Engineer: The target is an archaeal Holliday junction resolvase, with this sequence: MGVDYERELKKLLEGDMAQLARMKKTCDAHECAGFEVMESFPFMVIRGAGSFGTDLVALRGELSFPIEVKSSIHPKIYLSQPRLKEQLEMFLEDCIRANTFPIYAFRLKGRKGDPWRVFTIELEGLRYFSRILNRKIPSLRETPGGNYVMEWSQGMPLSDLLREIGRICSSVG

The starting minibinder is: MSKSEDEEDEKKEMVESMMNQFKGFFKILEKQVKDPESKKKLEKIYEKAMRLFEENPNNPAKVLEELQKVYEEIKEIFEKKED

Modelled complex:
Amino acid sequence: MGVDYERELKKLLEGDMAQLARMKKTCDAHECAGFEVMESFPFMVIRGAGSFGTDLVALRGELSFPIEVKSSIHPKIYLSQPRLKEQLEMFLEDCIRANTFPIYAFRLKGRKGDPWRVFTIELEGLRYFSRILNRKIPSLRETPGGNYVMEWSQGMPLSDLLREIGRICSSVG
Amino acid sequence: MSKSEDEEDEKKEMVESMMNQFKGFFKILEKQVKDPESKKKLEKIYEKAMRLFEENPNNPAKVLEELQKVYEEIKEIFEKKED
């Protein structure tokens, strides 16, 4: 049976000690420090019901965002669906209205160290912490034909994102 | 260091951001609930959250503390405890 990477990411974001320990086994000190942030500032994570762009919904008072999860043995994934642009446009309007942005989380299979990379879509009109993070996370690259591609090596390591979240959560109050 | 209008505006913006995110995610999550009893619980949670934002328009620390409890109540409706 295939590995459920949605569950892996959910448990990491929830600060599940067993999942964090398993992830850290092949990580260097820098990566470990990132994952350890979830011990202090875990999210409430809900698995979505198959809605576009919401495989997971990560919730905290400081920051919340929807997450789409992708996995592959190959370091590149193309996003090319006939109605992708239309569905994405509607979804992004909902994100802006909620002062959030989508996370596209790419899990590379068989990778030692932090195997997760994150991407977003750059949005205008975001405020405060959402604006800060949206600008730091690399955007999905649009192809000439209007589709998208994720190259694993060009994404932000999840451990780096978690360190930024830790900085934000520590700064409140 | 004394507080300024800029600092107060930043706190209000932060609370507005928290409120907007809550409303957006609540709408997404509410659509996934079919059970009438659970829908009723969610409506009460929404009303509680709105009062929290109204009563604390420039106090993000208080909002953050209480909002985390609100999200836990919502999660309990969607997912059973594993413990």

Analyst: All structures and binding outcomes here are model predictions, so experiments might show something different.

Engineer: The first step is E82Q on the binder. What is its expected effect on binding?

Analyst: It is expected to have essentially no effect. Position 82 sits at the end of the binder's helix 3, where neither glutamate nor glutamine keeps a steady contact with the target. The starting sequence remains the best design so far.

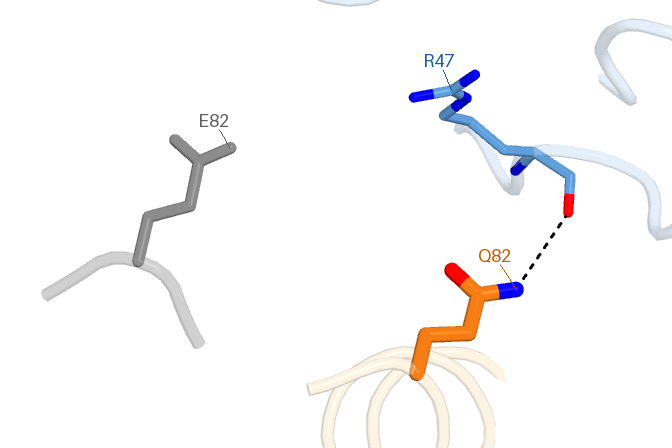
E82Q near target R47, with the old binder laid onto the new pose; in close-ups the old side chain is gray, the new one orange and target residues blue. In every panel, a dashed line is a polar contact in that particular model; the discussion ignores those that don't recur across predictions.

Engineer: How is binding affected by N20Q, in helix 1?

Analyst: Positively, in the prediction. The binder's N20 only grazes target R97 and A98. Q20 hydrogen-bonds to the backbone of R97 and to R127, and rests against N99. Glutamine carries the same amide on a longer arm, which probably brings these partners within reach. Elsewhere, binder E10 gains contact with target Y128, while binder Q32 leaves target A49. N20Q is carried forward.

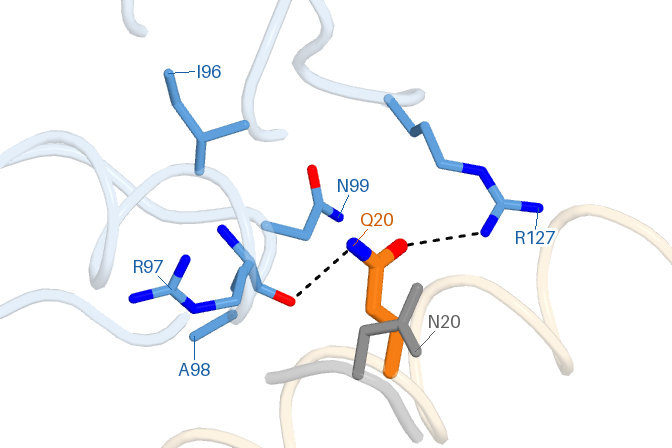
N20Q with target I96, R97, A98, N99 and R127.

Engineer: How does F25Y fare against the best design so far?

Analyst: It is predicted to fare far worse. Binder F25, in helix 1, lies against a largely nonpolar patch of target F52, V57, L59, S64, F65, P66 and T100. Tyrosine keeps most of that packing and adds hydrogen bonds to T100 and the backbone of S64 and F65. However, it loses P66, and binder Q21 loses its bond to target S130. The new bonds may not repay the cost of burying a hydroxyl here. F25 stays.

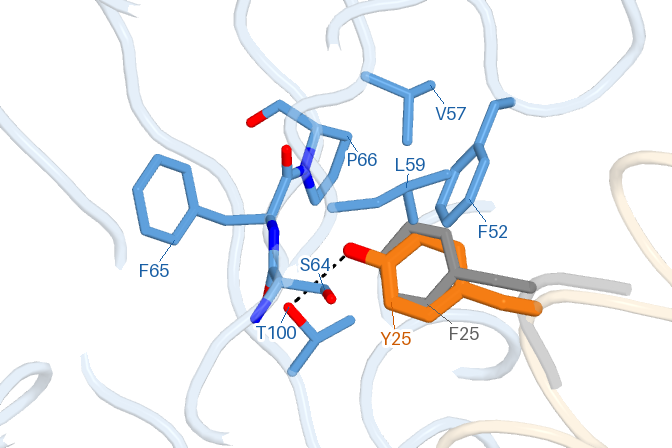
F25Y with target F52, V57, L59, S64, F65, P66 and T100.

Engineer: What effect should we expect from Q21F?

Analyst: It is expected to diminish binding greatly. Binder Q21, also in helix 1, hydrogen-bonds to target S130 and the backbone of S64 and N99. With phenylalanine, the complex cannot be placed reliably, so there are no new contacts to describe. A plausible cause is that a bulky ring cannot replace the amide's hydrogen bonds. The edit is dropped.

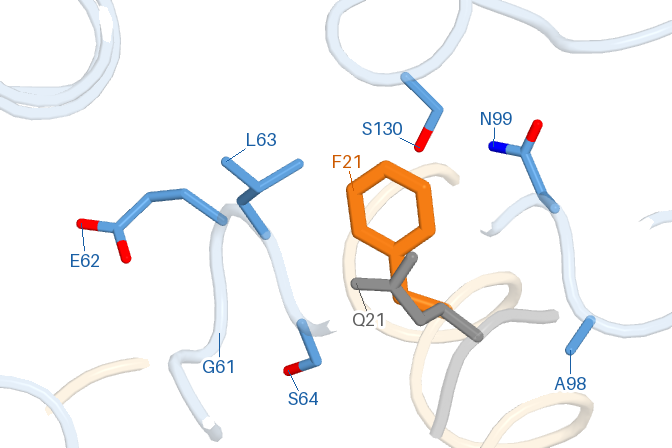
Q21F with target G61, E62, L63, S64, A98, N99 and S130.

Engineer: And how is binding affected by Q21E?

Analyst: Very negatively, by prediction. E21 touches target A98 and hydrogen-bonds to N99, but the bonds to S130 and the backbone of S64 and N99 disappear. Binder E10 and E13 also lose their hold on the target's R127–Y128 loop. Glutamate has nearly glutamine's shape, but it is charged and cannot normally donate a hydrogen bond, which suggests that shape alone is insufficient. Q21 stays.

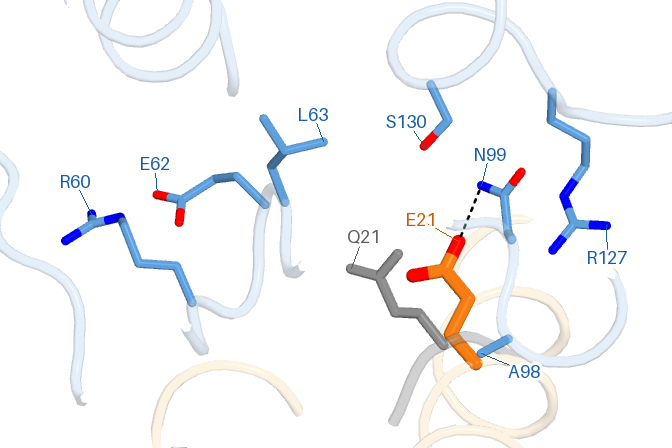
Q21E with target R60, E62, L63, A98, N99, R127 and S130.

Engineer: How does F25H+L64D compare with the best design so far?

Analyst: It fares far worse in the prediction. H25 hydrogen-bonds to target S64, but packs only against that residue and L59. In helix 3, binder L64 lies against target G61, E62 and V172, whereas D64 hardly reaches G61. The binder shifts, losing contacts with target R127 and Y128 and bringing its K27 near the like-charged target R97. Both edits make a nonpolar contact polar, which could explain the loss, but neither can be blamed individually. Both are discarded.

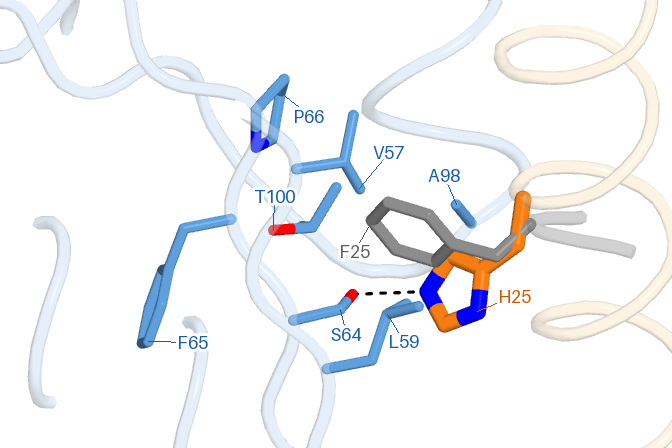
F25H with target V57, L59, S64, F65, P66, A98 and T100.

Engineer: What is the expected effect of Q32E?

Analyst: Little or none is expected. Binder Q32, late in helix 1, skims the target loop at G48, A49 and G50. E32 settles against A49 and G50 and hydrogen-bonds to the backbone of S51, which binder K31 now touches too. These contacts may be too exposed to water to add much. The edit is not kept.

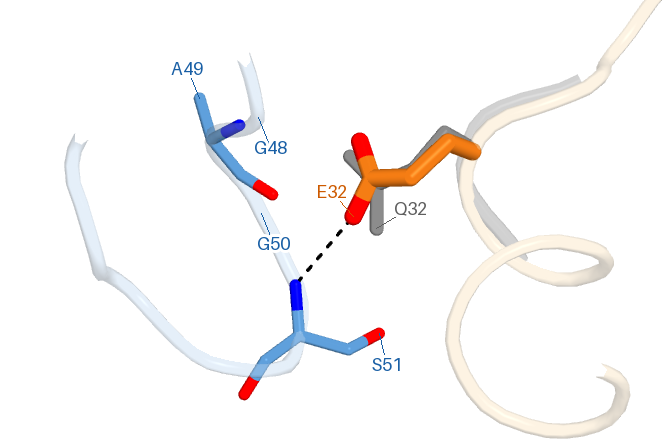
Q32E with target G48, A49, G50 and S51.

Engineer: How does Q21A affect binding?

Analyst: Very negatively, according to the prediction. Alanine just brushes target A98 and offers none of glutamine's side-chain hydrogen bonds. Binder E16 also loses its salt bridge to target R127, and binder Q20 its packing on N99. With aromatic, acidic and small replacements all falling far behind, the likely requirement is an amide that both donates and accepts hydrogen bonds. Q21 is retained.

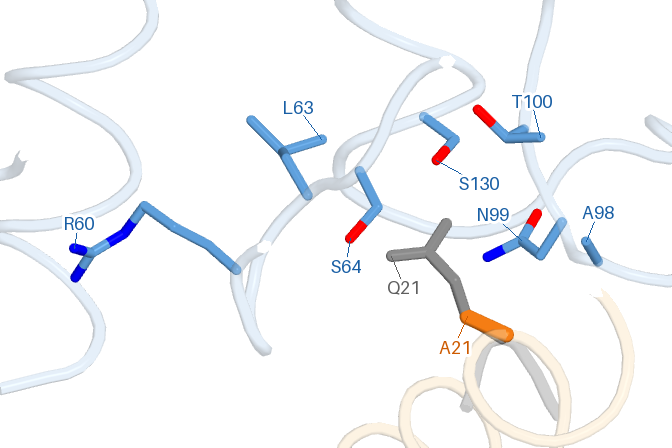
Q21A with target R60, L63, S64, A98, N99, T100 and S130.

Engineer: How does E13I fare against the best design so far?

Analyst: About equally, as modelled. Binder E13, in helix 1, forms a salt bridge with target R127 and leans on Y128. Isoleucine loses the bridge and scarcely meets Y128. Binder E10 and M14 lose nearby contacts, while binder Q32 gains some at target G48 and A49. Those gains may compensate, or the bridge may be worth little. E13 stays.

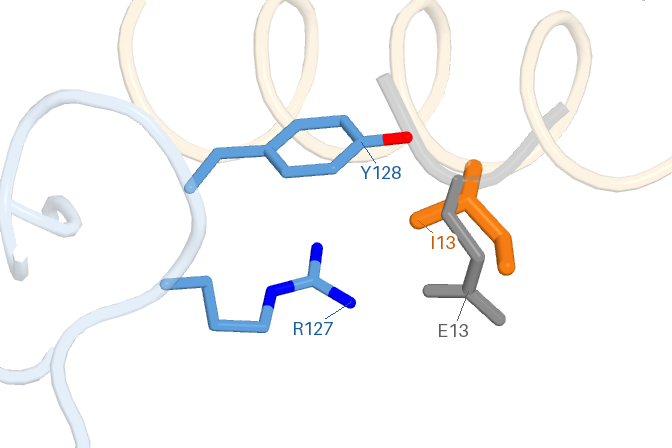
E13I with target R127 and Y128.

Engineer: What should E16Q do to binding?

Analyst: It is expected to make no real difference. Binder E16, a helical turn along from E13, also forms a salt bridge with target R127, and neutral glutamine keeps only a faint contact. Each bridge thus seems dispensable by itself, perhaps because water competes for surface charges. The edit is not adopted.

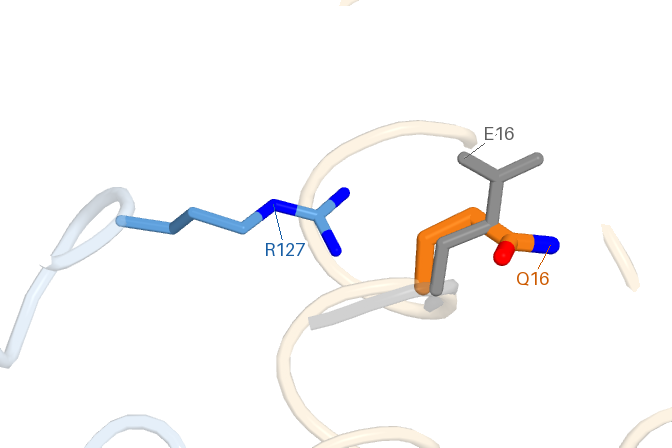
E16Q with target R127.

Engineer: How is binding affected by L29G?

Analyst: It isn't, really, in the prediction. Binder L29, in helix 1, packs against I46 on a target strand, while glycine only comes near S51. Binder K75 picks up contact with I46, and binder F25 trades target P66 for A98. Losing a leucine and putting glycine in a helix would often be costly, and the contacts don't fully explain the tolerance. L29 stays.

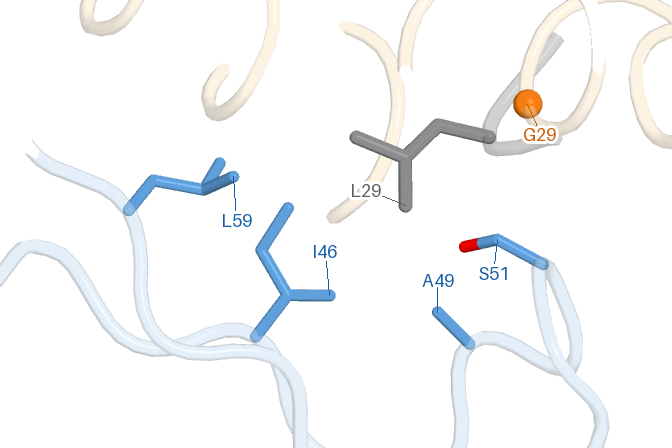
L29G with target I46, A49, S51 and L59.

Engineer: How does L64V compare with the best design so far?

Analyst: It is predicted to fare better. Valine keeps leucine's packing on the target's G61–E62 loop and gives up V172, which binder A61 now touches instead. A shorter side chain that is still nonpolar may let helix 3 sit more comfortably, though the contacts change too little to be sure. L64V is carried forward alongside N20Q.

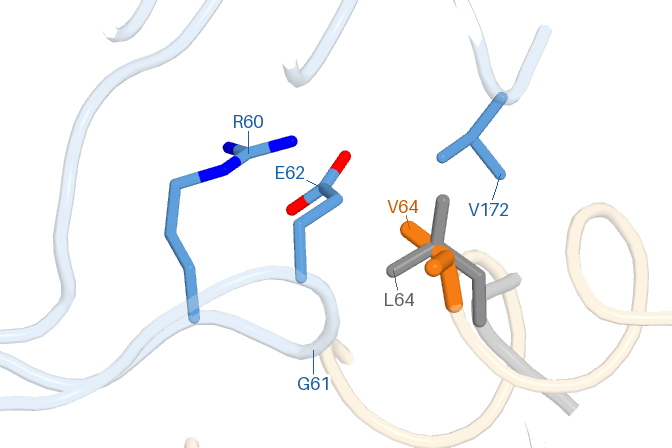
L64V with target R60, G61, E62 and V172.

Engineer: What is the expected effect of I28M+Q68N?

Analyst: The pair is expected to enhance binding. In helix 1, M28 keeps isoleucine's contact with target F52 and extends to D94. In helix 3, N68 keeps glutamine's hydrogen bond to the backbone of target G61, but packs on M44 instead of R60. Binder K75 also gains target I46, although binder E79 approaches the like-charged target E14. Methionine's flexible reach or the shorter amide's fit could be responsible, but their shares cannot be separated. Both edits are carried forward.

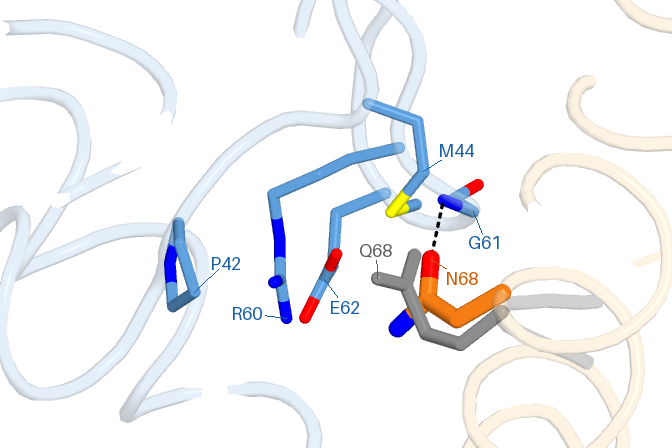
Q68N with target P42, M44, R60, G61 and E62.

Engineer: How is binding affected by K3L?

Analyst: Hardly at all, by prediction. Position 3 lies at the start of the binder's helix 1, and neither lysine nor leucine makes a lasting contact with the target. The edit is left out.

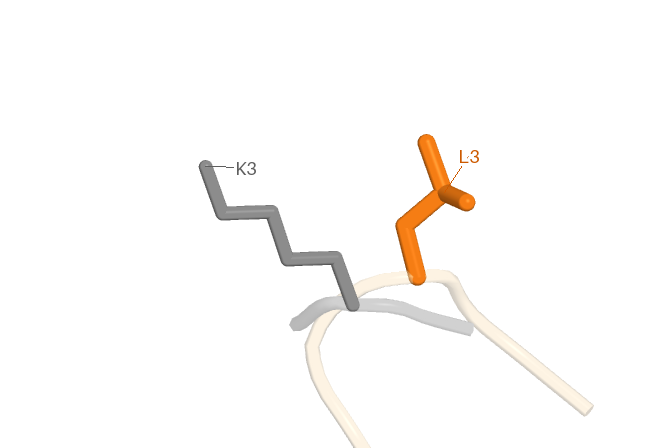
K3L, with no target residue close enough to be drawn.

Engineer: How does F25M fare against the best design so far?

Analyst: About equally in the prediction. Methionine keeps target L59, S64, F65 and T100 but loses V57 and P66. Binder L29 moves onto target V57 and L59, possibly filling in, while binder M28 exchanges target F52 for C95. The patch apparently accepts a nonpolar side chain without a ring. F25 remains.

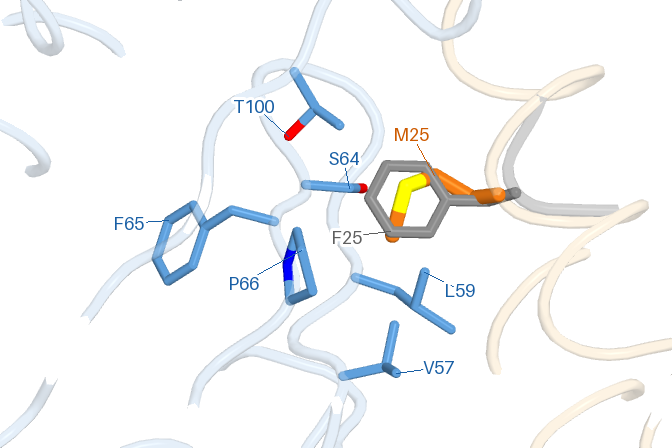
F25M with target V57, L59, S64, F65, P66 and T100.

Engineer: What is the expected effect of E82Q on the best design so far, now that the background has changed?

Analyst: Again, no real effect is expected. Here binder E82 grazes target R47, and Q82 hydrogen-bonds to its backbone. Binder Q32 also gains target S51. A bond from a helix end, which tends to be mobile, may contribute little. The edit is not kept.

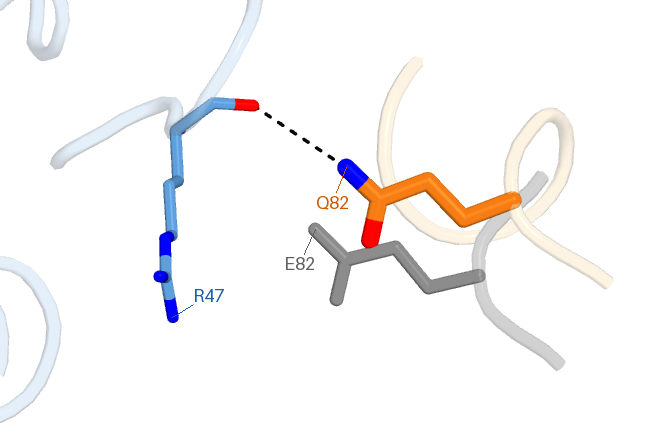
E82Q with target R47.

Engineer: How does F78V affect binding?

Analyst: It doesn't appreciably, as modelled. In helix 3, both phenylalanine and valine pack against target I46, so a smaller nonpolar group seems sufficient. Binder E79 loses its salt bridge to target K10 but also escapes the like-charged E14, changes that may offset each other. F78 stays.

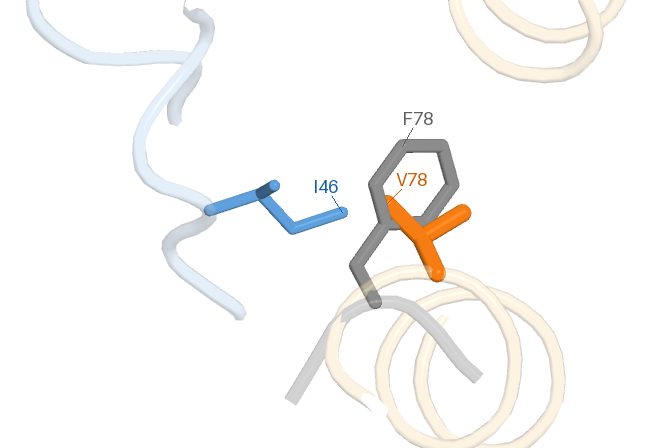
F78V with target I46.

Engineer: How does F25I compare with the best design so far?

Analyst: It is predicted to fare about equally. Of phenylalanine's partners, isoleucine keeps only target S64, and binder E10 loses target Y128. The contacts don't explain why this costs so little. Taken with methionine and tyrosine, it suggests that avoiding buried polar groups matters more here than covering the whole patch. The edit is not adopted.

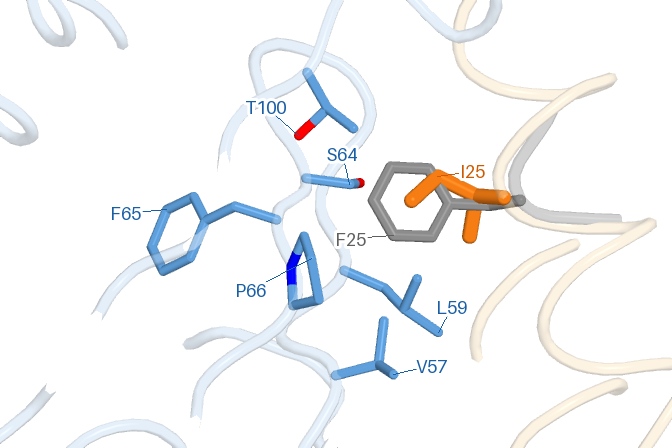
F25I with target V57, L59, S64, F65, P66 and T100.

Engineer: Which design is best overall?

Analyst: The one carrying N20Q+I28M+L64V+Q68N, which is predicted to bind far better than the start, with a confidently modelled interface. Its sequence is: MSKSEDEEDEKKEMVESMMQQFKGFFKMLEKQVKDPESKKKLEKIYEKAMRLFEENPNNPAKVVEELNKVYEEIKEIFEKKED

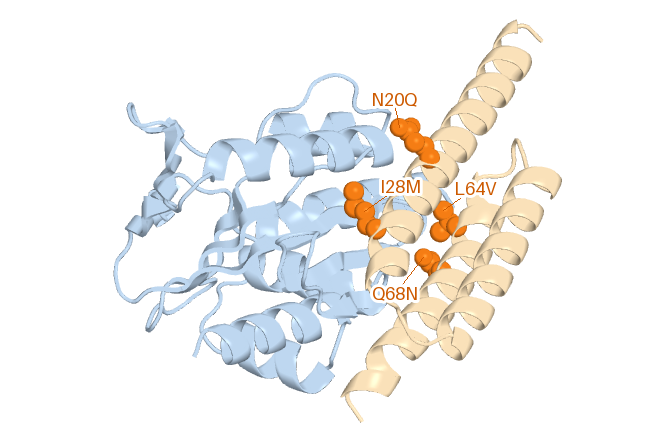
The whole final complex, with the target pale blue, the binder pale orange and the side chains that differ from the start as orange spheres.

Engineer: What does this target want from a binder?

Analyst: The predictions favor glutamine at binder position 21, bonding to target S130 and the backbone of S64 and N99, and another at 20, long enough to reach target R97 and R127. At binder position 25 they favor a nonpolar side chain facing the patch around target L59 and F65, with phenylalanine, methionine and isoleucine performing similarly.

On helix 3, they prefer valine to leucine at 64, against target G61 and E62. Binder M28 and N68 are favored as a pair, reaching target F52 and D94, and M44 and G61, respectively. Binder Y71, E72 and K75 also cover the target's strands, though no edit tests them.

The predictions argue against replacing Q21, putting tyrosine at 25, or making 25 and 64 polar together. They show little response to the edits tried at the binder's ends, at 29, 32 and 78, or at either salt bridge to target R127, so an added or lost contact does not by itself imply a change in predicted binding.